The target is a bacterial protein containing an ABM (antibiotic biosynthesis monooxygenase) domain. The site considered here is a mostly helical surface, together with nearby loops and a little of one strand.

Target sequence: MIDLDRLPKEGPITLIATFTARPGQAEQVATLLAGLAENVRRESGNLAFDCYRRHDDEHAFVVYEIYQDRAAFAEHVGAEYGATFNAALNELIVEPHSMLTFLGPLAAPDIEAVQ

The binder is a nanobody, which starts as: EVQLVESGGGLVQPGGSLTLSCAASGSTSGFAVMAWYRQAPGKKRELVAGIAYSGFAPYMDSVKGRFTISRDNAKNSVYLQMNSLRAEDTAVYYCAAHVPVDGDPGNFRSYWGQGTLVTVSS

Folding the sequences together gives this model.
Amino acid sequence: MIDLDRLPKEGPITLIATFTARPGQAEQVATLLAGLAENVRRESGNLAFDCYRRHDDEHAFVVYEIYQDRAAFAEHVGAEYGATFNAALNELIVEPHSMLTFLGPLAAPDIEAVQ
Amino acid sequence: EVQLVESGGGLVQPGGSLTLSCAASGSTSGFAVMAWYRQAPGKKRELVAGIAYSGFAPYMDSVKGRFTISRDNAKNSVYLQMNSLRAEDTAVYYCAAHVPVDGDPGNFRSYWGQGTLVTVSS
Repeated sequence: MIDLDRLPKEGPITLIATFTARPGQAEQVATLLAGLAENVRRESGNLAFDCYRRHDDEHAFVVYEIYQDRAAFAEHVGAEYGATFNAALNELIVEPHSMLTFLGPLAAPDIEAVQ
Repeated sequence: EVQLVESGGGLVQPGGSLTLSCAASGSTSGFAVMAWYRQAPGKKRELVAGIAYSGFAPYMDSVKGRFTISRDNAKNSVYLQMNSLRAEDTAVYYCAAHVPVDGDPGNFRSYWGQGTLVTVSS
């Protein structure tokens, strides 16, 4: 369960999602993810949804995601196209579900000095 | 527990149409994601289409424009209308119900039907 109260109360929510396709399933996972990305990028509160395979393991996927704020992320988590994606994904990956890692910012490298 | 019964498979010529039906019984919540999967000879099972309770329905690219998934929530049933069938659509088609695990929207318990064979042959 995602505990929204532990996420930043102000500012963007940044995370990576990782999952590993079972043998023979990498292309179906990639196809599902491409379909999800089309929907997520239309969310008014989604600022990034960048999908990758690891260079050293084509079965390993990484998604870099940014949402405007906690409310935008909560709407994303509640979206029915995400439920459809996750239900199918869980049948195709080695993990029980996609694994989420929430990130905190470091000082902005191109616009703000560290104080 | 959830039980799923598929029907409607059969032999059809290329360009033809079939409708698959799946009736769910048992304690399926209105929040279950229903889906059709297929498995062609020598291939892994693949998602064909899914449908959320609200009717939102993503499709795999290979069937967009030809297949339509729908659900009747009052009857706990899901349907797959297959038009413009091609030889590559030949597969065993499986109905699935993905029931959310309490308090965890990313986790599902999945239930599967027995499968119904669709053969597209000239």

Residues are numbered sequentially along each chain, not by an antibody scheme. All structures, and every verdict on whether an edit helps or harms binding, are computed rather than measured.

The first variant is G50K+P58N, in the binder's CDR2. The starting design cannot be placed reliably on the target, so Gly50 and Pro58 have no contacts to assign. With this pair, predicted binding is diminished. The variant has no dependable placement either, so contacts cannot explain the result, and both edits are dropped.

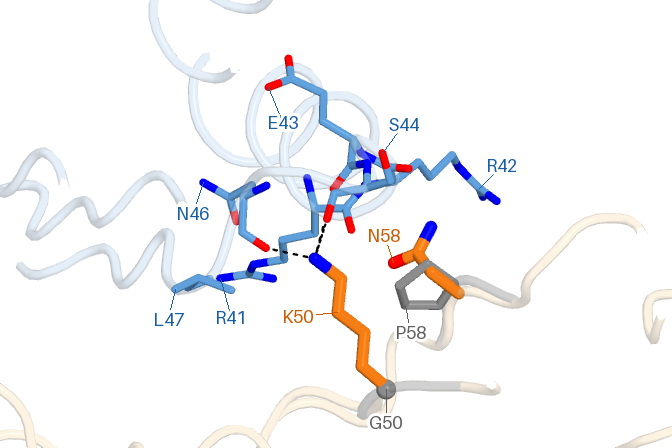
G50K+P58N near target Arg41, Arg42, Glu43, Ser44, Asn46 and Leu47, with the old binder laid onto the new pose (old side chains gray, new ones orange, target residues blue). Throughout, dashed lines are the polar contacts of just the one model drawn; the description keeps to bonds found in a majority of the models.

Y53R replaces an aromatic CDR2 residue, likewise without assignable contacts, with a flexible, positively charged one. Predicted affinity goes up. The binder now adopts a defined pose, with Arg53 just grazing target Glu80. Charge attraction may contribute, but so faint a contact suggests that removing the tyrosine could matter more. This becomes the best design so far.

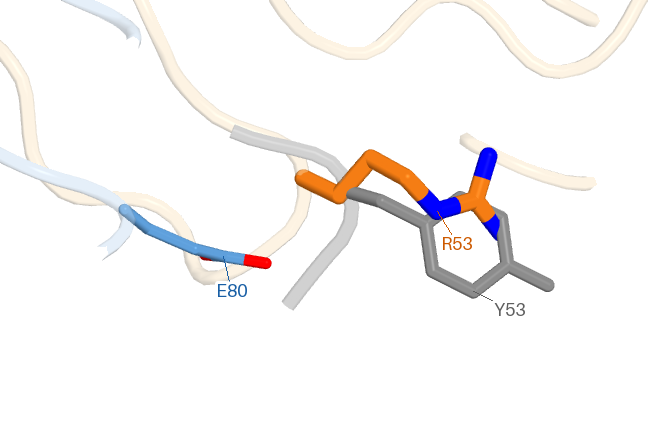
Y53R beside target Glu80.

A52I+N107Y enlarges two binder residues: Ala52 in CDR2, which rests on target Glu80, and Asn107 in CDR3, which rests on target His97. In the model, the change seems to hurt badly. No reliable pose remains. Crowding is a plausible cause, though either edit could be responsible.

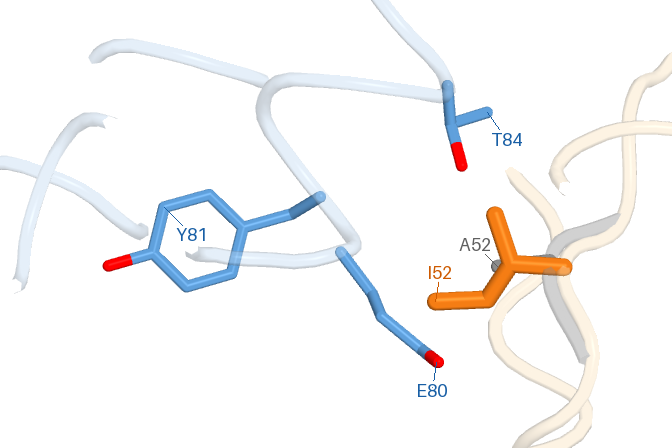
A52I near target Glu80, Tyr81 and Thr84, with the variant laid onto the earlier pose.

F108N puts a small amide in place of a CDR3 ring that lies against target Ala83, Asn86 and Ala87. When it is applied, contact with the target is expected to weaken greatly. The binder again loses its defined placement. Alanines leave a shallow, nonpolar patch on a helix, which a phenyl ring probably covers much better than asparagine can.

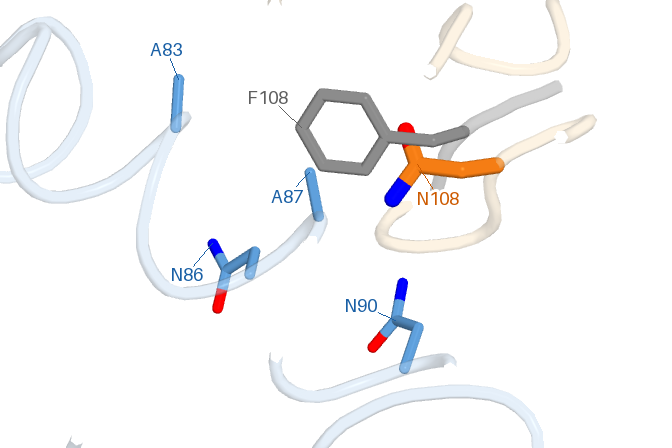
F108N with target Ala83, Asn86, Ala87 and Asn90.

G106L adds a side chain to a CDR3 glycine whose only contact is a backbone hydrogen bond to target Asn90. Under this edit, the modelled interface becomes much stronger. Leu106 keeps that bond and also nestles against target Ile2, His97 and Leu100, apparently burying a largely hydrophobic patch that glycine leaves open. G106L joins Y53R in the best design so far.

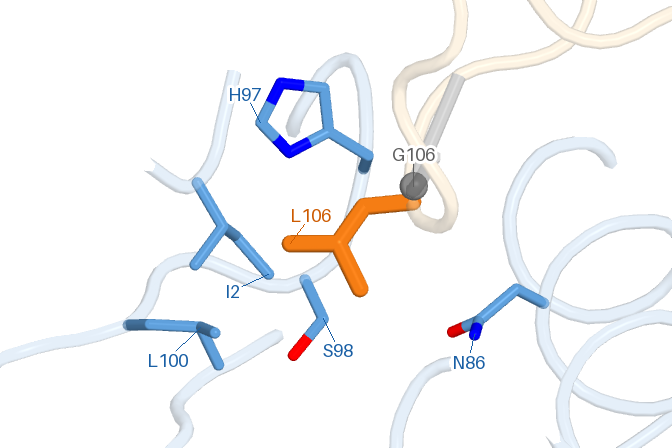
G106L among target Ile2, Asn86, His97, Ser98 and Leu100.

V33W, in CDR1, enlarges a valine that sits on target Ala83, Thr84 and Ala87. Computed binding is sharply diminished. Trp33 touches target Thr84, Ala87 and Ala88 but leaves Ala83. Binder Pro58 also loses target Thr84, while binder Met60 gains target Gln28. The indole is probably too large to let the binder sit as before against this helix.

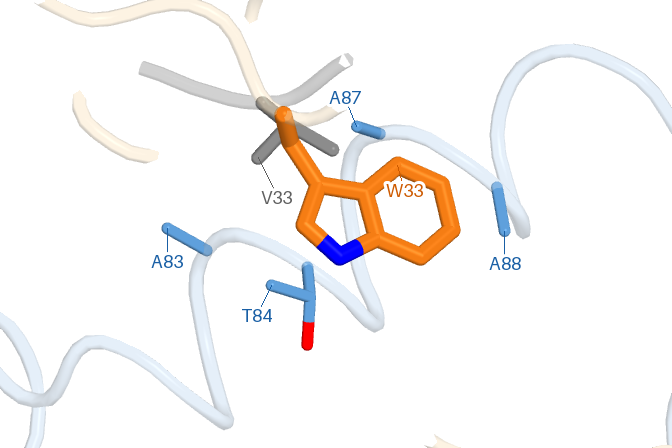
V33W with target Ala83, Thr84, Ala87 and Ala88.

D102L makes a CDR3 position hydrophobic where the aspartate only brushes target Met1. Predicted affinity goes down. Leu102 finds no lasting partner, and binder Val33 loses target Ala83. Hydrogen bonds also disappear from binder Asp104 to the backbone of target Met1, and from the backbone of binder Pro105 to target Asn86. Asp102 may therefore support the shape of its loop.

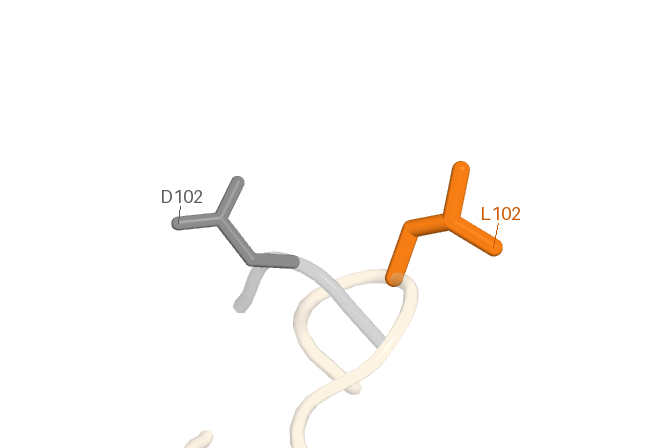
D102L, with no target residue close enough to draw.

S54N alters a CDR2 serine that hydrogen-bonds to target Glu80. The change seems to do little to predicted binding. Asn54 leans on Glu80 without that bond, while binder Phe56 and Met60 pick up target Asn39 and Gln28, respectively. Gains and losses may cancel, and the edit is not kept.

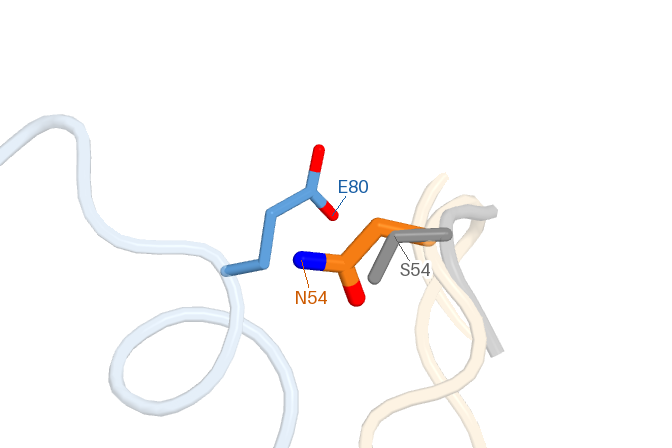
S54N beside target Glu80.

D102I returns to the binder aspartate that brushes target Met1, this time with a beta-branched hydrophobic residue. With it, modelled contact with the target should weaken. Ile102 makes no stable contact, and binder Asp104 and Pro105 lose the same hydrogen bonds as with leucine. The repetition suggests that a greasy side chain here disturbs the neighbouring stretch of CDR3.

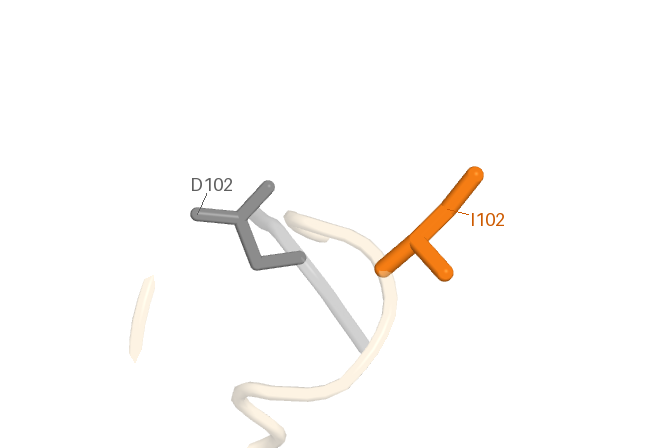
D102I, with no target residue within drawing range.

R109P replaces a CDR3 arginine that has no persistent contact with the target. Under this edit, the interface is predicted to become weaker. Pro109 has no partner either, yet binder Asp104 and Pro105 lose their hydrogen bonds and binder Asn107 leaves target His97. Proline restricts the backbone and lacks an amide hydrogen, so it likely reshapes the loop.

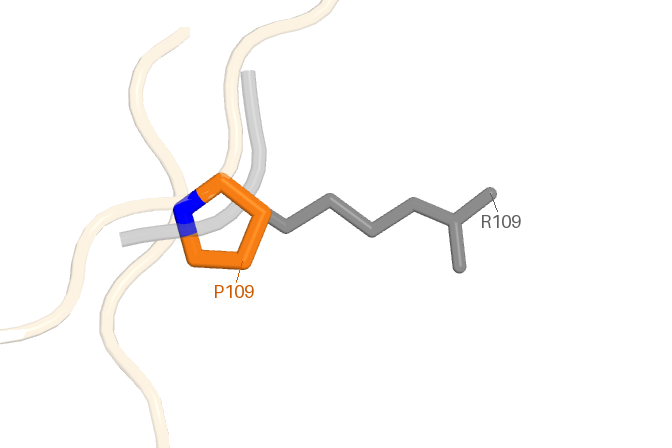
R109P, with no target residue near enough to show.

V33L lengthens the binder valine on target Ala83, Thr84 and Ala87 by a single carbon. Predicted binding is greatly diminished. Like tryptophan, Leu33 trades target Ala83 for Ala88. Binder Arg53 gains a backbone hydrogen bond to target Glu80, but binder Asp104 loses its bond to target Met1. Both larger residues fare poorly, which points to a tight space suited to valine.

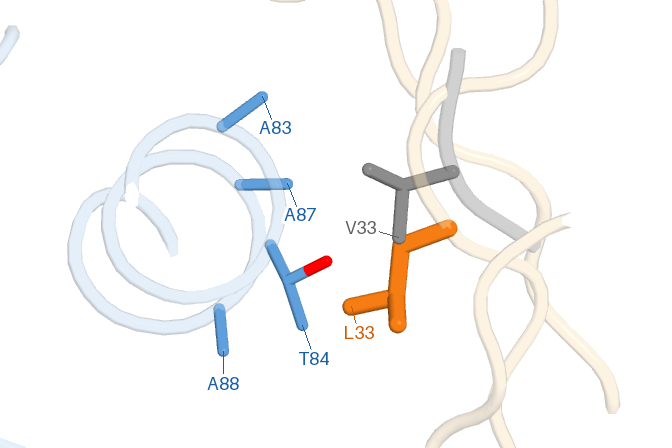
V33L with target Ala83, Thr84, Ala87 and Ala88.

H98W enlarges a ring near the start of CDR3 that lies against target Ala87 and Glu91. Predicted affinity goes down steeply. Trp98 still touches Ala87 and now hydrogen-bonds to Glu91, but binder Ser110 loses its own bond to that glutamate. The bigger ring seems to make its new bond at the expense of a better arrangement.

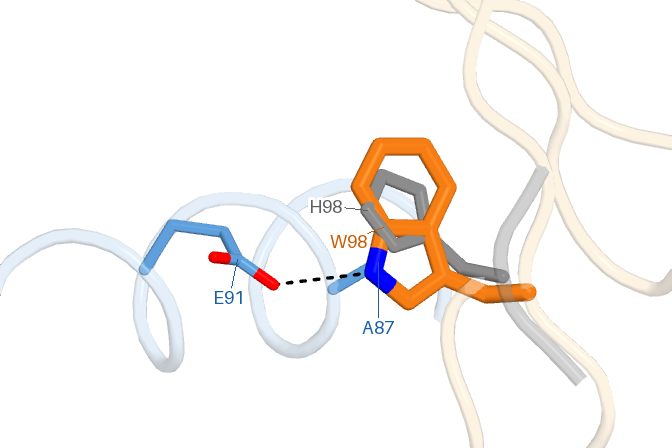
H98W with target Ala87 and Glu91.

F31I+R53S changes Phe31 in CDR1, which has no regular target partner, and Arg53 in CDR2, which grazes target Glu80. Computationally, the pair seems to do next to nothing. Ile31 remains unengaged, and Ser53 grazes Glu80 as arginine does. Unless the edits offset each other, position 53 does not need a positive charge. The pair is not adopted.

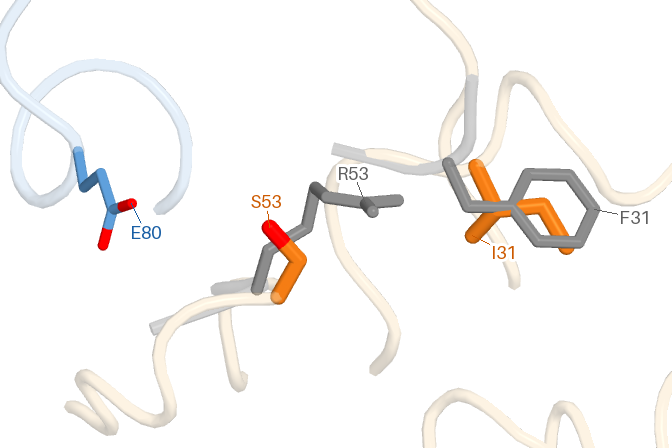
F31I+R53S with target Glu80.

G103S+S110R alters two CDR3 residues: Gly103, without a lasting target contact, and Ser110, which hydrogen-bonds to target Glu91. When both are applied, contact with the target is expected to weaken severely. The binder can no longer be placed with confidence. Arginine may be too long here despite its complementary charge, or the loop may need the freedom of glycine; this variant cannot separate the two.

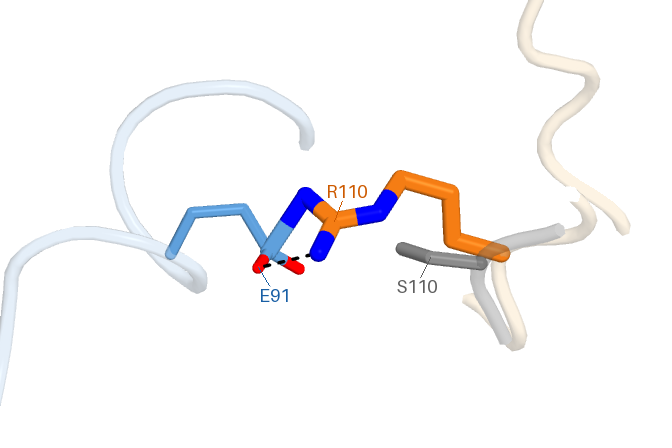
S110R beside target Glu91.

F31I+S54G combines the edit at the binder's unengaged Phe31 with removal of the Ser54 side chain, which hydrogen-bonds to target Glu80. Under this pair, the modelled interface becomes stronger. Ile31 still has no steady partner, while Gly54 bonds to Glu80 through its backbone. Binder Phe56 now also meets Glu80, and binder Arg45 forms a salt bridge with target Glu91. Glycine may let CDR2 settle closer, although neither edit is tested alone. Both enter the best design so far.

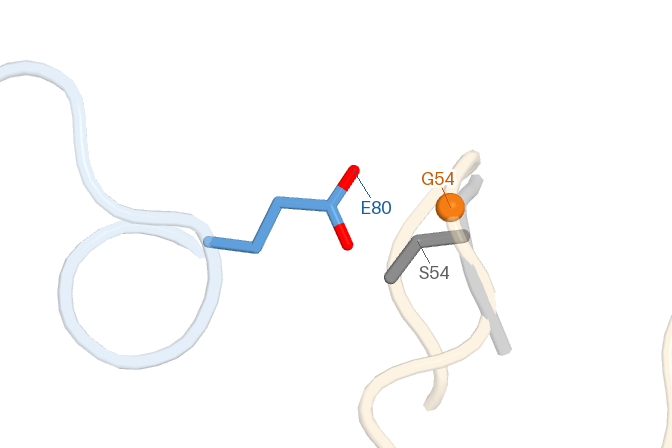
S54G beside target Glu80.

R53Y restores the binder's tyrosine where arginine lightly touches target Glu80. Computed binding is strongly diminished. The pose shifts and Tyr53 holds no stable contact, while binder Arg45, Met60 and Asp104 lose their respective interactions with target Glu91, Thr31 and Met1. Since serine appears tolerated, the likelier problem is the bulky ring rather than the missing charge.

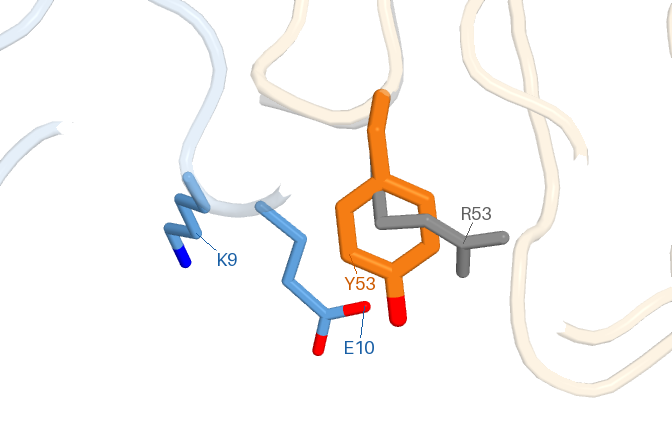
R53Y near target Lys9 and Glu10, with the old binder laid onto the new pose.

D102N removes the charge but keeps the shape of the binder aspartate that brushes target Met1. Predicted affinity stays about the same, and Asn102 retains that light touch. Taken with leucine and isoleucine, this suggests that the position prefers a small polar residue, charged or not. Asp102 stays.

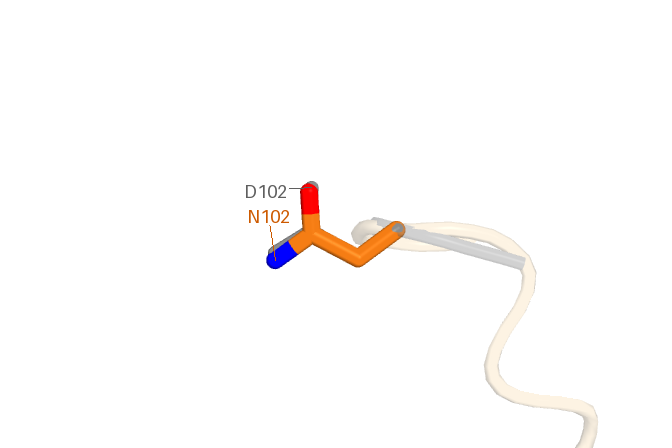
D102N, with no target residue close enough to draw.

G103A+N107L edits CDR3 at Gly103, which now skims target Met1, and at Asn107, which rests on target His97. The change seems to make little difference to predicted binding. Ala103 has no steady contact, while Leu107 touches target Pro96 as well as His97. Binder Pro105 gains target Ile2, and binder Met60 loses target Thr31. These shifts may balance, and the edits are not kept.

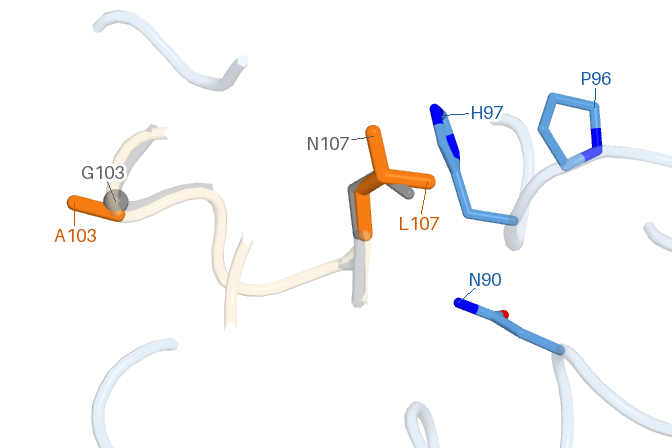
G103A+N107L with target Asn90, Pro96 and His97.

The best design overall carries F31I+Y53R+S54G+G106L. It is predicted to bind far better than the start, with a confidently modelled interface.

Final sequence: EVQLVESGGGLVQPGGSLTLSCAASGSTSGIAVMAWYRQAPGKKRELVAGIARGGFAPYMDSVKGRFTISRDNAKNSVYLQMNSLRAEDTAVYYCAAHVPVDGDPLNFRSYWGQGTLVTVSS

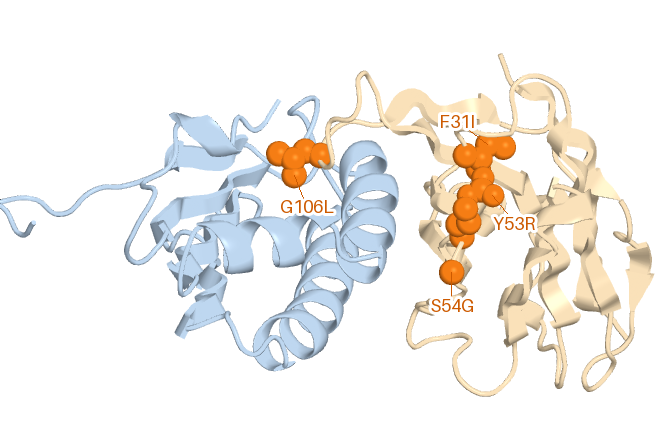
The final complex, with the target pale blue, the binder pale orange and side chains that differ from the start as orange spheres.

For this target, the predictions favor a close fit along the helix running from Glu80 to Glu91. Its alanine-rich middle suits a compact valine at binder position 33 and an aromatic ring at 108. At one end, target Glu91 is met by binder His98, Ser110, Arg45 and Trp112. At the other, target Glu80 is met by binder Ala52, Phe56 and the backbone of Gly54. Beside the helix, a hydrophobic leucine at binder position 106 covers target Ile2, His97 and Leu100 and brings the largest predicted gain. The binder's framework extends the interface, with Lys44 on target Gln25, and Leu47 and Met60 at target Gln28.

The predictions also favor a small polar residue at binder position 102, although it hardly meets the target. They disfavor larger residues at binder positions 33 and 98, tyrosine at 53, hydrophobic residues at 102, asparagine at 108 and proline at 109. Added bulk appears useful where it covers open hydrophobic surface, and costly where the fit is already close.